The target is a HEPN AbiU2-like domain-containing protein from Methylophaga sp.: MTKSKLISDFKLLRDHCIDLRQNYNTYTQLYNEENRALLSKVAATFFSDIAEIMHRDWILQACKLMDSASTKRNGNVLENITIRLIDEQLEKTNRVSFDWFNVTELHQ

The starting design is a 64-residue minibinder: SEEDKKELAKAIIYMLVRIVFPPPPEIGEDDTPEERAEKVEENNREVQEMADSAEDLLQEFLDQ

Predicted structure:
Amino acid sequence: MTKSKLISDFKLLRDHCIDLRQNYNTYTQLYNEENRALLSKVAATFFSDIAEIMHRDWILQACKLMDSASTKRNGNVLENITIRLIDEQLEKTNRVSFDWFNVTELHQ
Amino acid sequence: SEEDKKELAKAIIYMLVRIVFPPPPEIGEDDTPEERAEKVEENNREVQEMADSAEDLLQEFLDQ
Repeated sequence: MTKSKLISDFKLLRDHCIDLRQNYNTYTQLYNEENRALLSKVAATFFSDIAEIMHRDWILQACKLMDSASTKRNGNVLENITIRLIDEQLEKTNRVSFDWFNVTELHQ
Repeated sequence: SEEDKKELAKAIIYMLVRIVFPPPPEIGEDDTPEERAEKVEENNREVQEMADSAEDLLQEFLDQ
């Protein structure tokens, strides 16, 4: 609704996107083809388990970032900090700019 | 203008999506491990620059 809320939500989402991309890059660098041979010599089962955990976590976090802007729980609407939330807020902010003029006239 | 605001909004969304779902860095098969690491670090920096640009676009959107 407000510009301050939009900026705050955007910064939270931005930081999540940056973190997720950095985690992806860390995963691909750690488990590149050359390193996989070394990791297998050191502790194959342990590093295989870690790789699966990192991969599943990345998928889950990416899905959350693309999820619905809100979730209903026990009659409450909870906002999810997602790309869809920012998309909706950008659309509402543009509409609020037009509706602000009309709303002011209607509240006489 | 309203069309400019819609284009800014699209640009902001596309930049966020590009941060999360990038084309992979172009790592050559002849790259040394050190060259690969450098390309990954450059990609991390480019992601930060894209995030800063998206914030700048948000400010421009709000200034309209």

The binder's two helices, joined by a loop, lie across a mostly helical site. On the target, this includes hydrophobic residues such as F10, I83 and L90 and polar ones such as R14, R21 and N25. All structures and outcomes here come from comparing computer predictions, not from measurements. Each trial makes substitutions in the baseline, the best design so far.

## Trial 1

What happens with I12R, Q48F and F61W? The design is expected to be a much weaker binder. In the baseline, the binder's I12 and F61 both rest on target L90, while its Q48 only grazes target I18. Added charge and bulk may disturb the L90 patch, but the variant has no reliable placement to inspect.

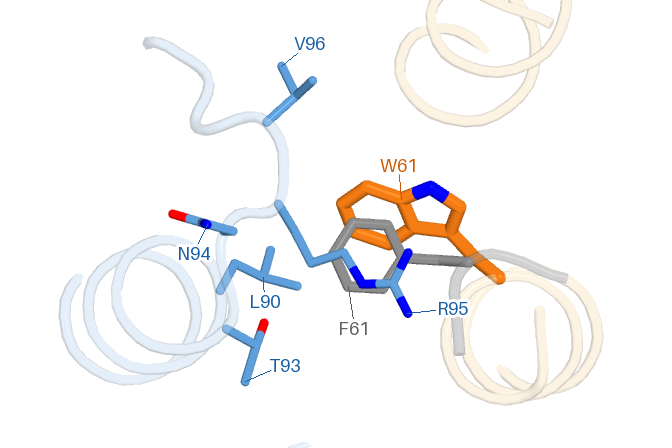
F61W near target L90 and T93, with the old side chain gray, the new one orange and target residues blue. The close-ups each come from a single predicted structure, whose polar contacts are dashed; some don't hold up in repeat predictions, and the text doesn't count them.

## Trial 2

How do L16Y, I19Y and E55M fare? Predicted binding falls sharply. On the binder's first helix, L16 normally meets target F10 and I83, and I19 meets target C17. Tyrosines might crowd these spots, and methionine cannot keep E55's salt bridge to target R14. With the binding mode uncertain, these remain guesses.

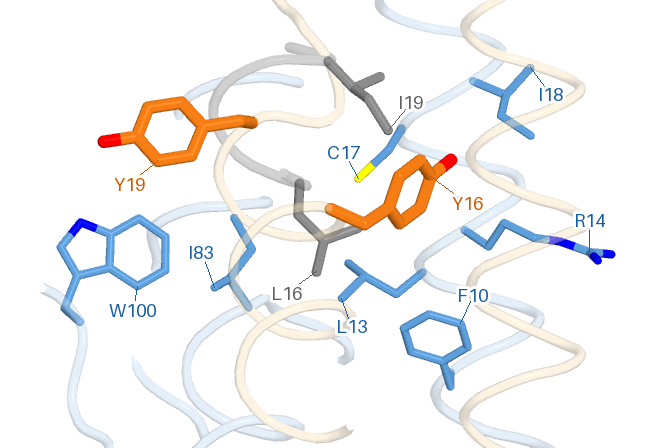
L16Y and I19Y near target F10, C17 and I83.

## Trial 3

What about R36G with E55I? A weaker binder is expected, and its position is unresolved. Both substitutions remove a charge from the second helix: R36 pairs with target E34, and E55 with target R14. Glycine may also loosen the helix.

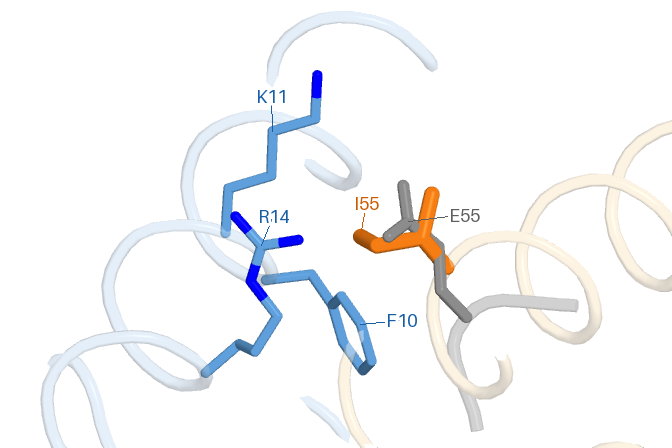
E55I beside target F10, K11 and R14.

## Trial 4

Where do K5R, I12Q and E55D lead? They give a much weaker predicted binder with no dependable pose. The binder's K5 had hydrogen-bonded to target S97. Glutamine puts a polar group where I12 met target L90, and aspartate has less reach than E55 toward target R14, though none of the changes can be singled out.

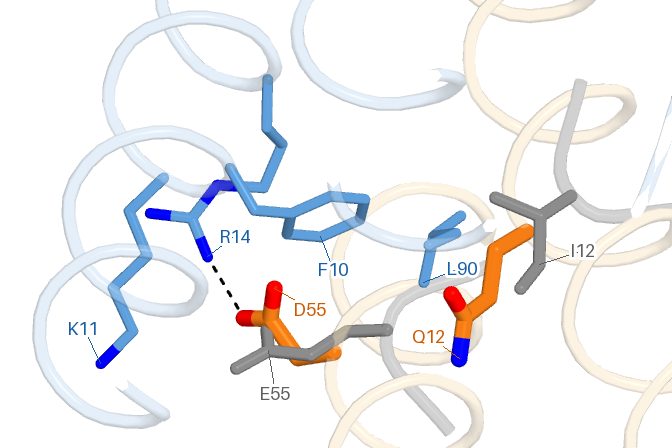
E55D and I12Q with target F10, R14 and L90.

## Trial 5

What do I19E, E55A and F61S do? This design is expected to bind more weakly. It gives up hydrophobic side chains facing target C17, L90 and T93, along with the charge facing target R14. Those losses are plausible causes, but the model cannot place the binder with confidence.

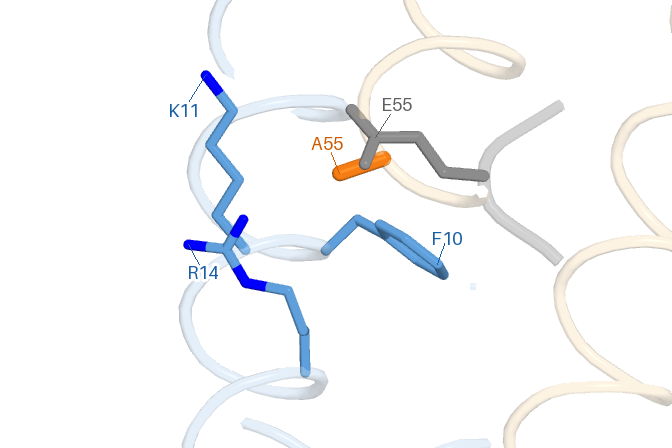
E55A near target F10 and R14.

## Trial 6

How about A9H, I19K and P25E? Expected binding is far weaker, and the pose is unclear. Histidine may be too large where the binder's A9 sits against target L90, and lysine brings charge to I19's contact with target C17. The binder's loop residue P25 had no consistent partner.

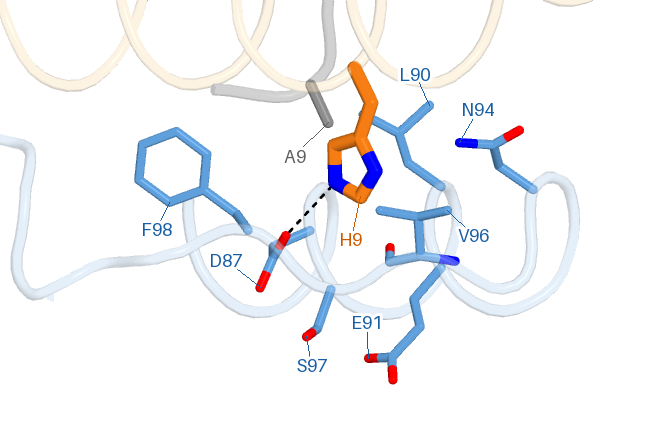
A9H near target D87, L90 and E91.

## Trial 7

What comes of I19S and E55Y? Predicted binding is about the same, so the starting design remains the baseline. The small S19 only brushes target C17 and R21. The binder's Y55 gives up the salt bridge but lies against target F10 and K11, suggesting that packing can stand in for the charge pair.

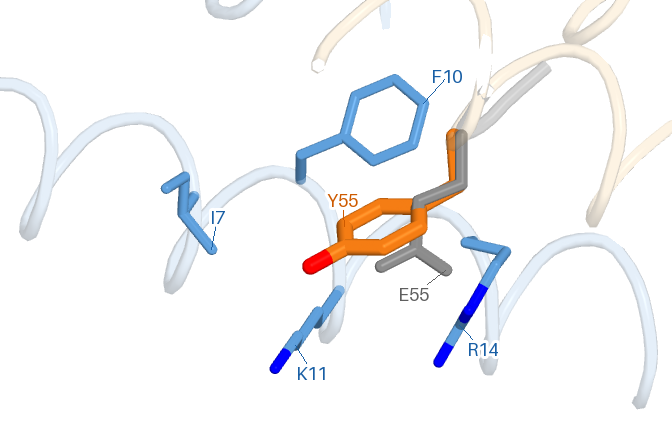
E55Y with target F10, K11 and R14.

## Trial 8

How does the design respond to I12V and L16V? It is expected to be a far weaker binder, without a trustworthy pose. Both side chains stay hydrophobic but shrink. Valines may fall short of target L90, F10 and I83, and they favor helices less than leucine does.

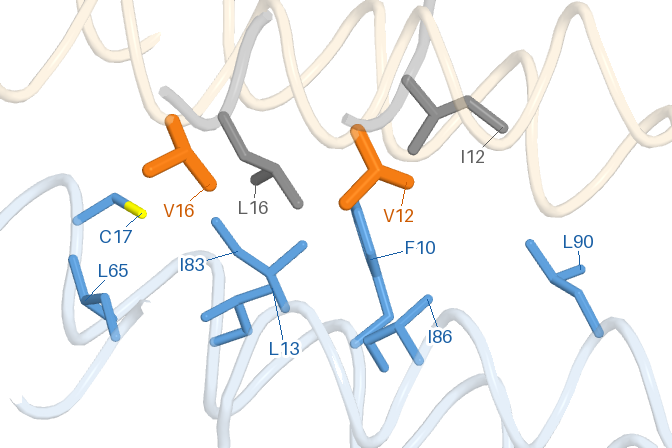
L16V and I12V facing target F10, I83 and L90.

## Trial 9

What is the effect of I27F and V47A? A much stronger binder is expected, and both substitutions enter the baseline. Where the loop's I27 had no lasting contact, F27 lies on target T28, Q29 and N32. On the second helix, A47 keeps target R21 but lets go of I18, while the binder's N43 and N44 add contacts with target R21 and Q22. The ring may anchor the loop and the alanine may let the helix settle, but their shares cannot be separated.

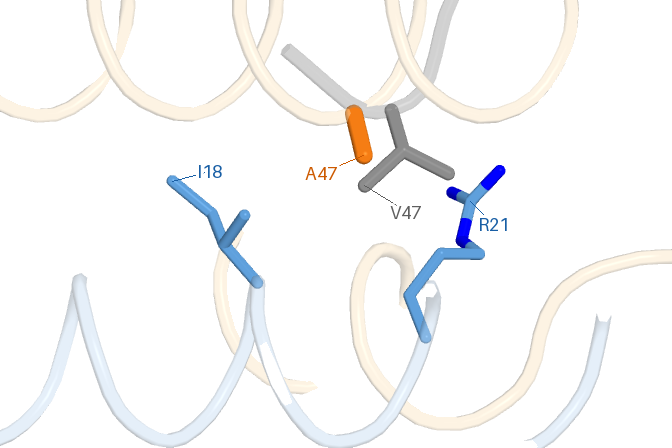
V47A beside target I18 and R21.

## Trial 10

Do E2N and R36K make a difference? Hardly any is predicted, and the baseline stands. The binder's N2 reaches target F98, where E2 only skimmed target N94. Its K36 keeps the salt bridge to target E34, as a positive side chain can, but loses contact with target N32.

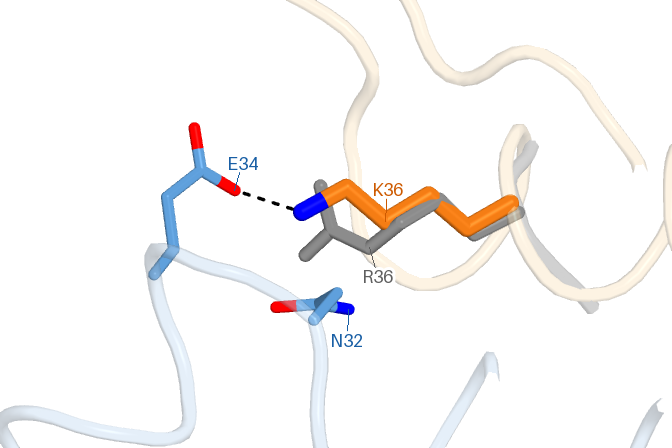
R36K with target N32 and E34.

## Trial 11

What follows from E2R, L16H and V17A? Binding is expected to be much weaker. The binder's positions 2 and 17 make only faint contact before and after. Its H16 touches target L13, C17 and I83 as well as F10, but a polar ring may be a poor match for such hydrophobic surroundings.

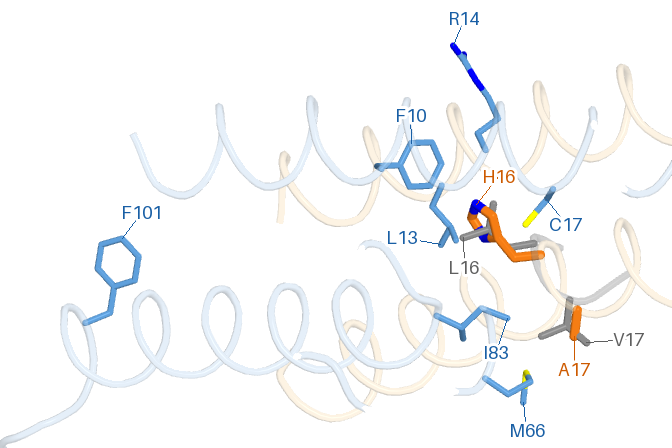
L16H and V17A near target F10, L13, C17 and I83.

## Trial 12

How do K6N, I12R and L16F turn out? The result is a far weaker predicted binder, in a shifted pose. The binder's N6 loses target V96, its R12 forms a salt bridge with target D87, and its F16 spreads onto target L13, C17 and I83. Meanwhile, binder A9 leaves target L90 and binder I13 leaves target I83 and I86. The larger side chains may win their contacts by displacing the helix.

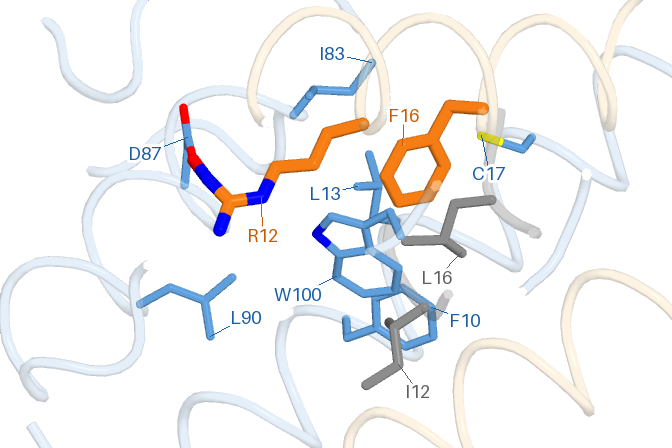
L16F and I12R with target F10, I83, D87 and L90.

## Trial 13

What do E2N, I13L and V17I bring? The design is expected to be a stronger binder and becomes the baseline. The binder's N2 hydrogen-bonds to target N94 and touches F98. Its L13 keeps target I86, D87 and L90 while releasing I83 and F98, and the longer I17 now rests on target I83. Since E2N was part of a neutral pair in trial 10, a better hydrophobic fit at 13 and 17 is a reasonable but unproven explanation.

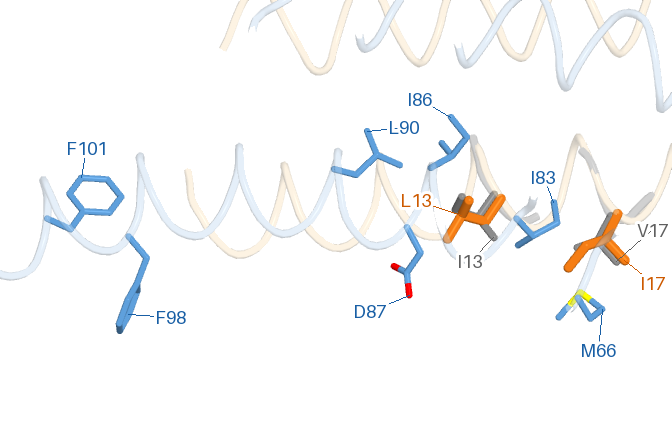
I13L and V17I near target I83, I86 and L90.

## Trial 14

Do R18E and E29P matter? Predicted binding barely moves, and neither is kept. The binder's position 18 only grazes target R21 with either charge, and its new loop proline just brushes target E34. Both seem peripheral.

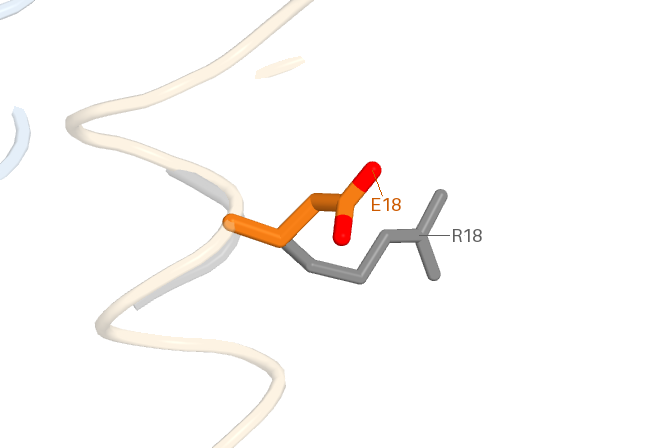
R18E, with no target residue close enough to be drawn.

## Trial 15

What happens with L13N and F27Y? A weaker binder is predicted. The binder's N13 hydrogen-bonds to target D87 but abandons leucine's packing on target I86 and L90, and its Y27 loses phenylalanine's contact with target N32. The hydrogen bond apparently does not repay the lost packing.

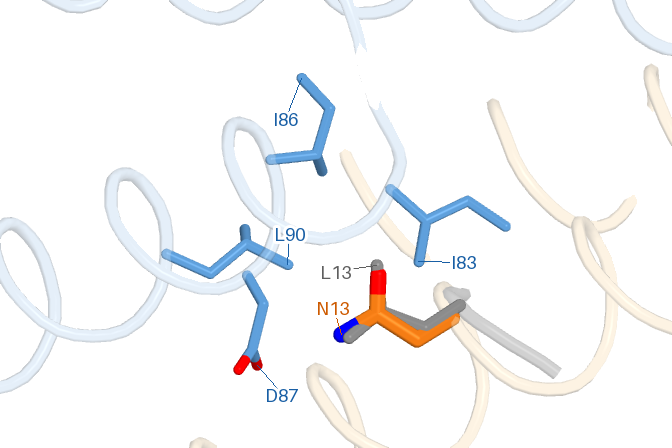
L13N among target I83, I86, D87 and L90.

## Trial 16

How do I19V, F27Y and R36L compare? They are expected to bind about as well as the baseline, which stays. The binder's V19 retains isoleucine's contacts, and its Y27 trades target N32 for a hydrogen bond to N25. Its L36 swaps the salt bridge for packing on target Q29 and N32, so that charge pair looks replaceable.

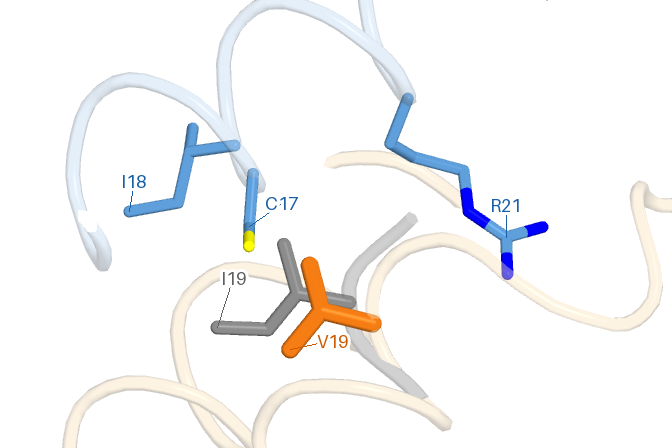
I19V with target C17, I18 and R21.

## Trial 17

What about D31E, A51I and L62W? Expected binding drops steeply, and no convincing pose emerges. The loop's D31 had no regular partner, but the binder's A51 sits against target R14 and I18, and its L62 against target K3 and I7. Larger side chains there may push the second helix away.

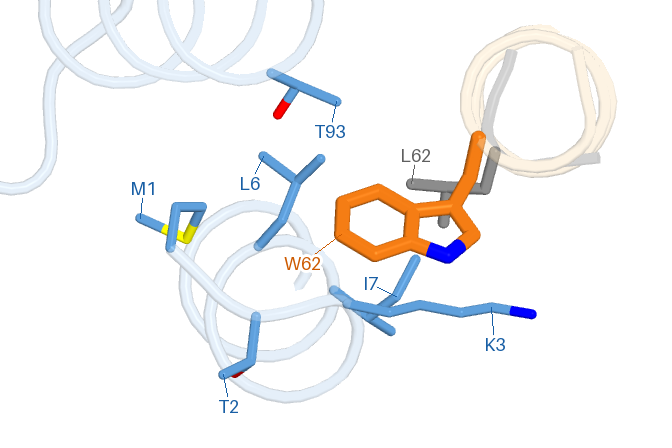
L62W near target K3, L6 and I7.

## Trial 18

Where do P22G, R36K and F61Y take the design? It is expected to be a stronger binder, and all three join the baseline. In place of proline's packing on target R21, the binder's G22 makes a backbone hydrogen bond to it, as does its V20, while its N43 lets go. The binder's K36 holds target E34 and adds N32. Its Y61 loses target T93 but stays on L90 and hydrogen-bonds to that residue's backbone. A more flexible loop and the new hydroxyl could both contribute.

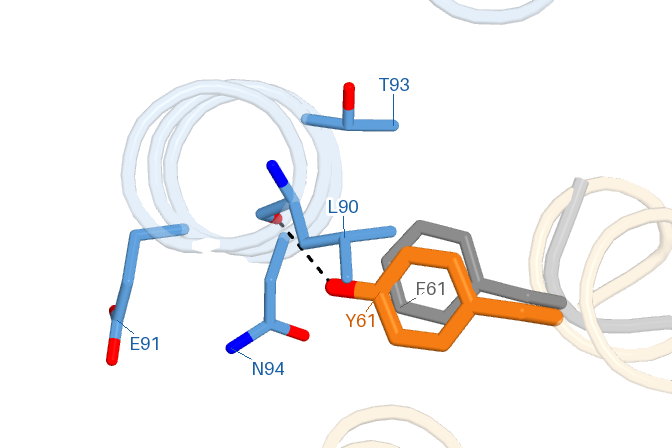
F61Y beside target L90 and T93.

## Trial 19

What do L13M, I19V and F27Y change? Predicted binding weakens, so the baseline holds. The binder's V19 keeps its contacts, and its Y27 adds hydrogen bonds to target T28 and Q29. Its M13 trades target D87 for I83, while its L16 and I17 both lose target I83. Methionine may be crowding its neighbors, though it is not tested alone.

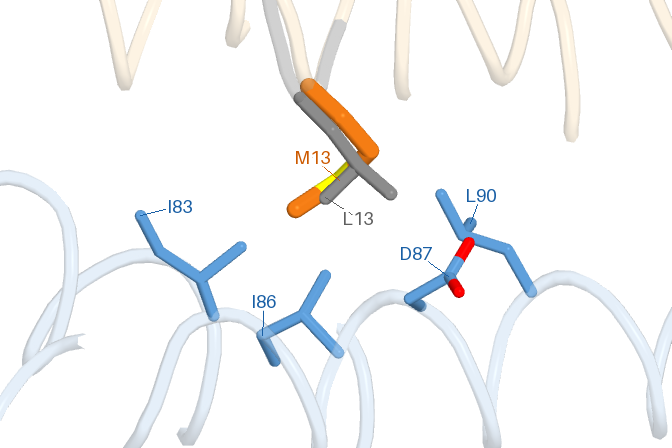
L13M facing target I83, I86, D87 and L90.

## What this target wants

The best design comes from trial 18. It carries E2N, I13L, V17I, P22G, I27F, R36K, V47A and F61Y, has a confidently modelled interface, and is expected to be a much stronger binder than the start.

Its sequence is: SNEDKKELAKAILYMLIRIVFGPPPEFGEDDTPEEKAEKVEENNREAQEMADSAEDLLQEYLDQ

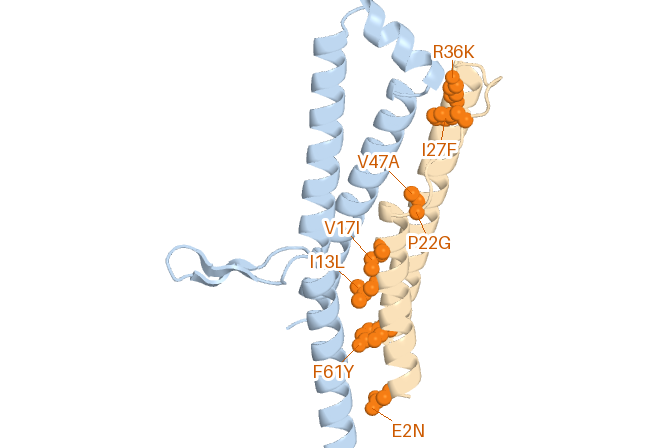
The final complex, with the target pale blue, the binder pale orange and side chains that differ from the start as orange spheres.

The predictions favor a closely fitted aliphatic face on the binder's first helix: I12, L13, L16, I17 and V20, covering target F10, C17, I83, I86 and L90. Every design that changes position 12 or 16 is predicted to be far weaker, although always with other substitutions present.

In the loop, they favor G22, whose backbone bonds to target R21, and an aromatic ring at 27 against target T28, Q29 and N32. No design with tyrosine there improves on phenylalanine. Along the second helix, they favor small residues at 47 and 51, asparagines at 43 and 44 facing target N25, leucines at 58 and 62 on target I7, and tyrosine at 61 by target L90.

The salt bridges from binder positions 36 and 55 appear negotiable when packing replaces them. The computed results argue against adding bulk at snug positions, shortening the central hydrophobic side chains, or putting polar groups into that hydrophobic face, even when doing so creates new contacts.